# Side-chain changes in a minibinder against a cyanobacterial cyclase/dehydrase-like protein

The target was a cyclase/dehydrase-like protein from Cyanophyceae.

Target sequence: MSQELEALAELAELEQLEPAGEPTLEPGVSVERLNRWERRIQAEILIPHPVAPVWQVLTDYEALADFIPNLAVSRRLAHPEAKIRLEQVGTQPLLKINFRARVVVDIEEIYPQQIHFTCVAGDFSRFDGAWHLHPEATATRLSYAVHLRPRANLPVRWIEGRITRGIQVNLLAIRQRVGQLMVP

Starting binder sequence: SYEYTEEEKRLLAAIIDYVEHYLANGGGTPDPEEDAEDLALAERLLRRFVRAVGSPEVARAVEAAFYRSL

All structures and binding effects described here were computed, not measured.

## A24E

A24E left predicted binding about the same. In binder helix 1, A24 had only grazed target E15, whereas glutamate formed a salt bridge with target R165. Further contacts with target R157 and W158 appeared elsewhere, but these additions brought no clear benefit, and the starting design remained the parent.

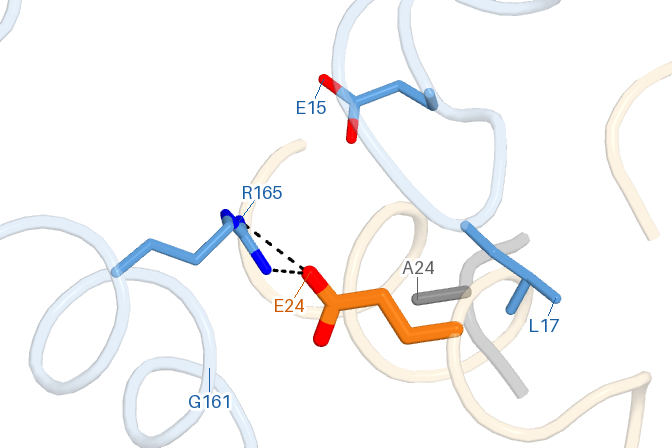
Binder A24E is shown with target E15 and R165, with the old side chain in gray, the new one in orange and target residues in blue. Dashes in these pictures mark polar contacts in a single prediction; the text counts only contacts that most of the models share.

## L45E and V62L

Together, L45E and V62L made predicted binding much weaker. L45 in binder helix 2 had packed against target W158, while V62 in helix 3 had lightly touched target E4 and L8. The mutant could not be placed reliably and was dropped. A charge beside the tryptophan may have been costly, although the larger residue at 62 could also have contributed.

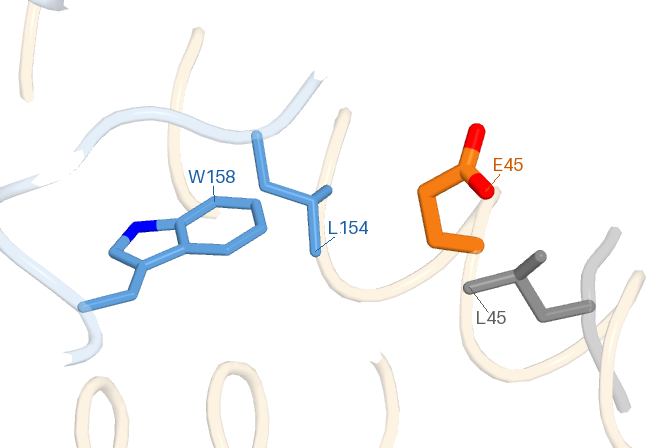
Binder L45E is shown with target L154 and W158.

## Y4F and L41V

The Y4F/L41V mutant was a large step backward in predicted binding and was discarded. Y4, in the binder's N-terminal loop, had hydrogen-bonded to and packed against target E4, and L41 in helix 2 had rested on target P155 and W158. The changes removed a hydroxyl and shortened a hydrophobic side chain. Either might explain why no dependable binding mode emerged.

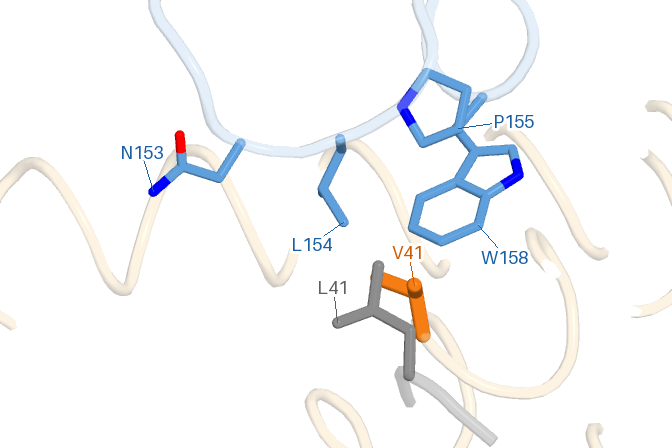
Binder L41V is shown with target N153, L154, P155 and W158.

## D17F

D17F reinforced the predicted interaction. In binder helix 1, D17 had formed a salt bridge with target R162 while lying against the nonpolar target residues W158 and I159. Phenylalanine gave up the salt bridge but packed against all of these and also reached target L94 and F99. This largely hydrophobic site apparently suited an aromatic ring better than a carboxylate.

The binder also shifted: its K9 and L12 met target I97 and its A42 met target W158, while its I16 left target L11. This mutant became the parent.

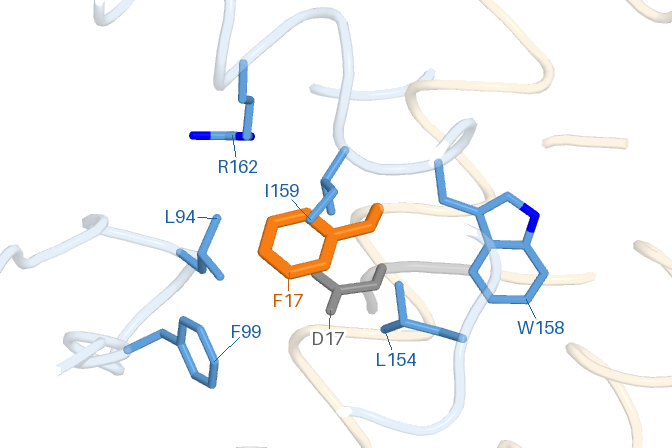
Binder D17F is shown with target L94, F99, W158, I159 and R162.

## F17I and E57N

The verdict on F17I with E57N was reduced predicted binding. Binder I17 kept target F99, W158 and I159 but lost L94 and R162, suggesting that hydrophobicity without the ring's reach was insufficient. In helix 3, N57 still touched target E4 and removed a pairing of like charges. Neither that relief nor new contacts elsewhere compensated, and the parent was retained.

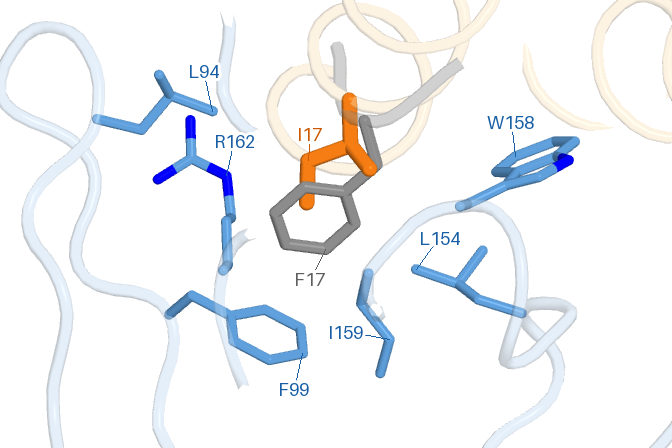
Binder F17I is shown with target L94, F99, I159 and R162.

## E20K and A42D

With E20K and A42D, predicted binding fell sharply. E20 in binder helix 1 had formed a salt bridge with target R162, and A42 in helix 2 had packed against target W158. Lysine could have turned attraction into repulsion, and aspartate could have disturbed the nonpolar packing. The model gave no trustworthy arrangement, and neither change was kept.

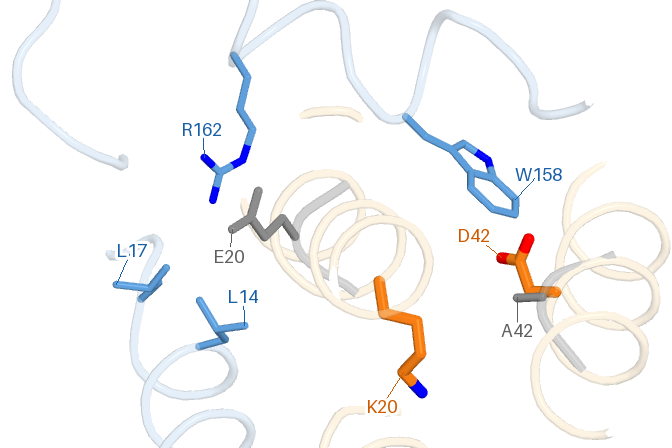
Binder E20K and A42D are overlaid on the parent's pose with target W158 and R162.

## Y2H and D38L

Y2H and D38L made the binder hold the target far less tightly in the prediction. Y2, in the binder's N-terminal loop, had made a backbone hydrogen bond to target Q3. D38 in helix 2 had formed a salt bridge with target R157 and both hydrogen-bonded to and packed against target W158. Leucine can make neither polar interaction, so D38L was the likelier cause, though it was not tested alone. The mutant had no well-defined placement and was set aside.

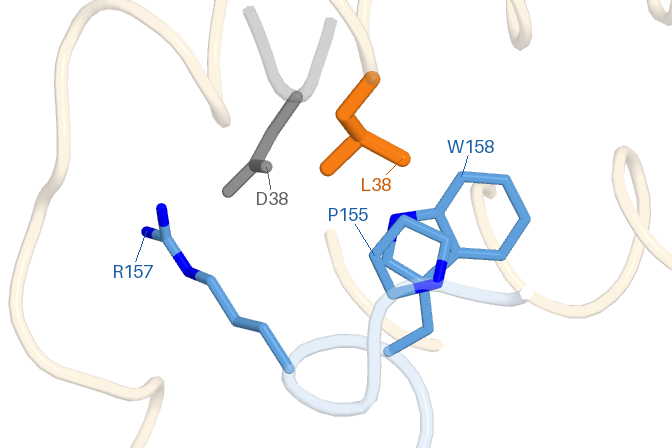
Binder D38L is shown with target P155, R157 and W158.

## Y18F

Y18F made little difference to predicted binding. Both rings packed against target W158 from binder helix 1, suggesting that the hydroxyl was dispensable. Binder A42 lost its contact with the same tryptophan at no evident cost. The parent kept Y18.

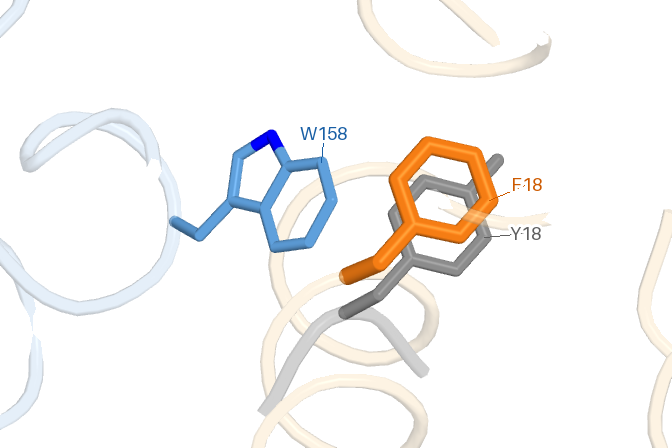
Binder Y18F is shown with target W158.

## H21F and F66M

H21F and F66M together strengthened the modelled interaction. H21 in binder helix 1 had packed against target R157 and W158 and hydrogen-bonded to the R157 backbone. Phenylalanine kept the packing without the hydrogen bond, and its less polar ring may have suited that surface better. Position 66 in helix 3 made no persistent target contact before or after, but an indirect effect could not be excluded. Both changes were carried forward.

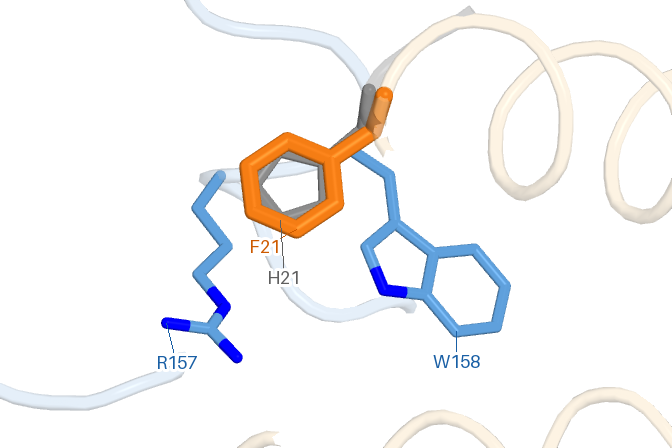
Binder H21F is shown with target R157 and W158.

## F21L and M66H

For F21L with M66H, the prediction was reduced binding. Binder L21 still touched target R157 and W158, though perhaps less effectively than a flat ring. Binder H66 brushed target L11, the binder moved, and its A65 lost contact with L11. The loss could not be assigned to either change, and the parent stood.

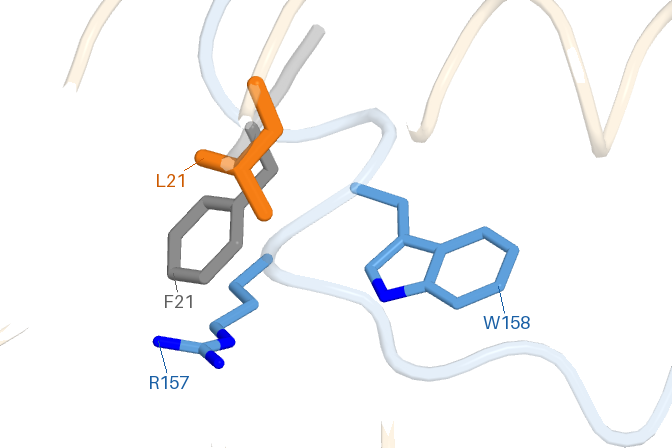
Binder F21L is shown with target R157 and W158.

## E34W and E37M

Predicted binding dropped steeply with E34W and E37M. In binder helix 2, E34 had formed salt bridges with target R33, R36 and R157, and E37 with R36. Removing both acids, while adding a bulky indole, probably left this arginine cluster poorly matched. The mutant's position on the target was uncertain, and it was discarded.

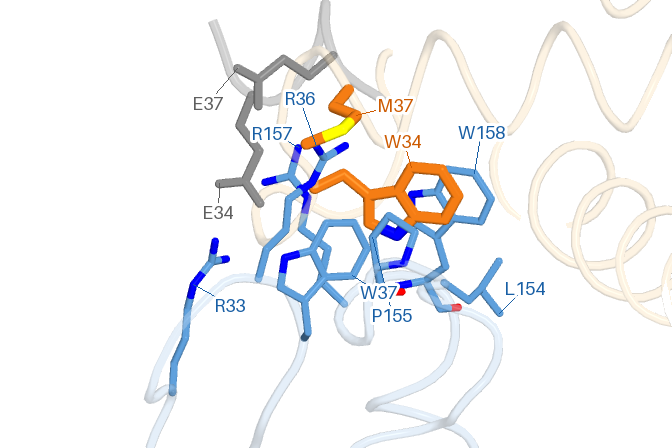
Binder E34W and E37M are overlaid on the parent's pose with target R33, R36 and R157.

## F17T and E20A

The F17T/E20A mutant was predicted to bind much less tightly. Binder F17 had packed against target L94, F99, I159 and R162, while binder E20 had touched target L17 and paired with R162. Threonine probably could not fill the ring's space, and alanine could not form the salt bridge. No reliable complex was obtained, and the parent was unchanged.

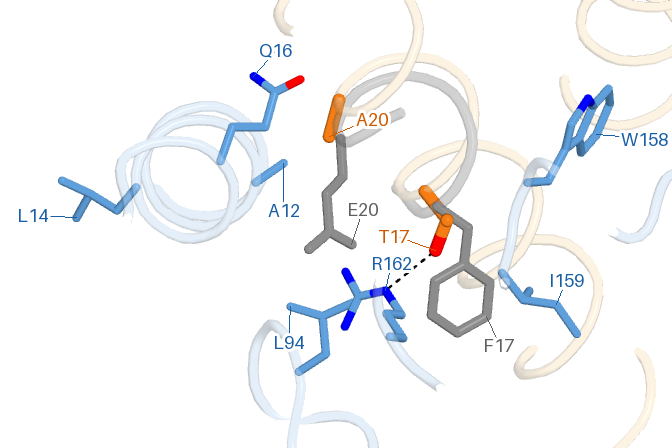
Binder F17T and E20A are shown with target L94, I159 and R162.

## K9E and E37L

The K9E/E37L mutant was an improvement in predicted binding. Position 9 in binder helix 1 packed against target I97 with either charge. In helix 2, L37 replaced a salt bridge to target R36 with packing against that residue. The binder shifted, and its A14 met target L154. These contacts did not clearly explain the gain or show which change produced it.

This mutant became the parent. Its tolerance of a nonpolar residue at 37 suggested that E34W had been the more damaging change in the E34W/E37M mutant.

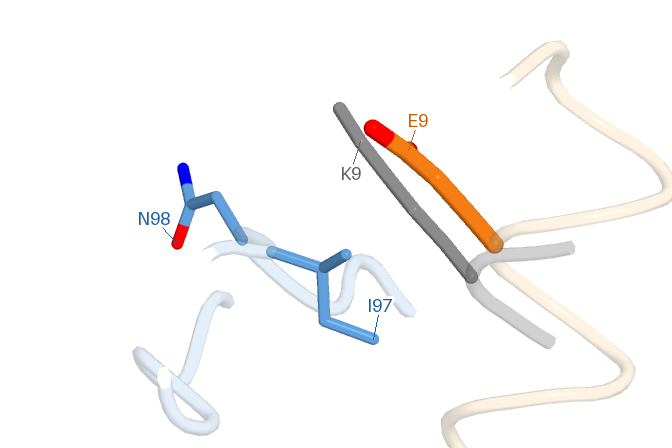
Binder K9E is shown with target I97 and N98.

## Y4M and F21L

Y4M and F21L severely undermined the predicted interaction. Binder Y4 had by then come to rest on target I97, and binder F21 on target R157 and W158. With both rings removed, the model found no convincing binding mode, and the mutant was dropped. F21L had accompanied a smaller loss in an earlier parent, so Y4M may have added to the cost.

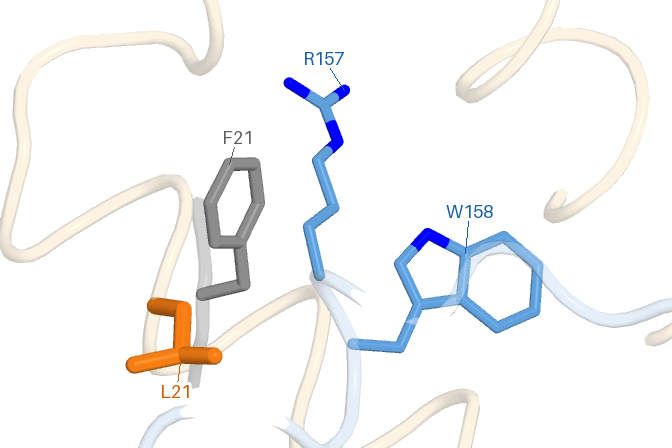
Binder F21L is shown with target R157 and W158.

## E20L and L23M

The result for E20L with L23M was greatly reduced predicted binding. In binder helix 1, E20 had paired with target R162 and L23 had packed against target E15. The mutant could not be positioned with confidence and was not kept. Loss of the salt bridge seemed a likelier cause than the conservative change at 23, consistent with the other mutants lacking E20.

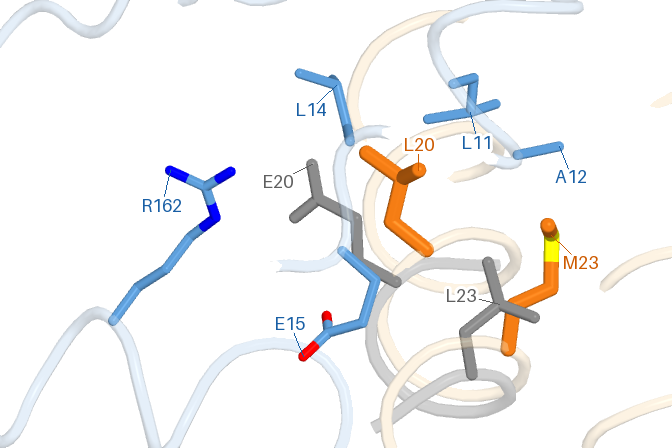
Binder E20L and L23M are overlaid on the parent's pose with target E15 and R162.

## F21Y and S69M

With F21Y and S69M, predicted binding went down. Binder Y21 retained the packing against target R157 and W158. In helix 3, S69 had barely reached target A12, whereas M69 packed against target E15. The contacts did not account for the decline, although the added hydroxyl might have been unfavorable. The parent was retained.

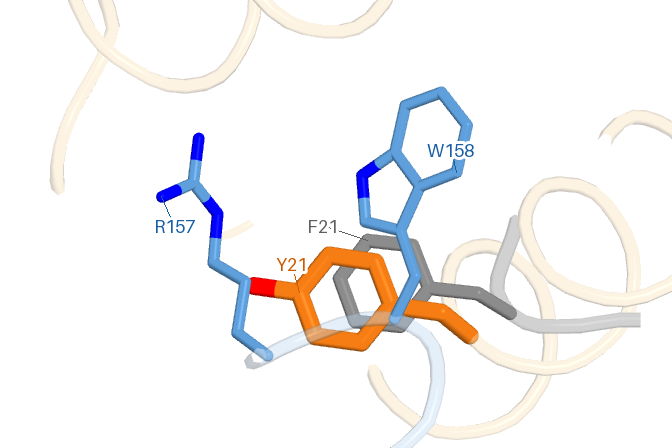
Binder F21Y is shown with target R157 and W158.

## The final design and the target's preferences

The best design carried K9E, D17F, H21F, E37L and F66M. It was predicted to bind far better than the starting design, with a confidently modelled interface.

Final binder sequence: SYEYTEEEERLLAAIIFYVEFYLANGGGTPDPEEDALDLALAERLLRRFVRAVGSPEVARAVEAAMYRSL

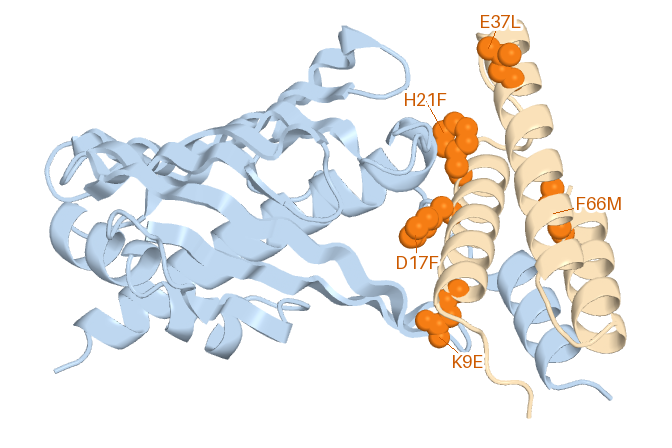
The final complex is shown with the target in pale blue, the binder in pale orange and the side chains that differ from the start as orange spheres.

The predictions favored a hydrophobic center on the binder. Phenylalanine at 17, against target L94, F99, I159 and R162, was the only gain traced to a single change. Phenylalanine was also favored at 21, against target R157 and W158. Binder L41, L45 and Y18 further surrounded W158, and phenylalanine served about as well at 18. At the margins, binder Y4, E9 and L12 covered target I97, and small nonpolar residues in helix 3 met the target's N-terminal helix.

Around this center, the predictions favored acids facing the target's arginines: binder E20 for R162, E34 for R33, R36 and R157, and D38 for R36 and R157, with a hydrogen bond to W158. Not every salt bridge helped, since the one added at 24 brought no clear gain and those at 17 and 37 were dispensable.

Although the evidence came mostly from paired changes, the predictions argued against removing the binder's acids at 20, 34 or 38, replacing Y4, shrinking the side chains at 17, 21 or 41, or placing new acids at 42 or 45 beside target W158.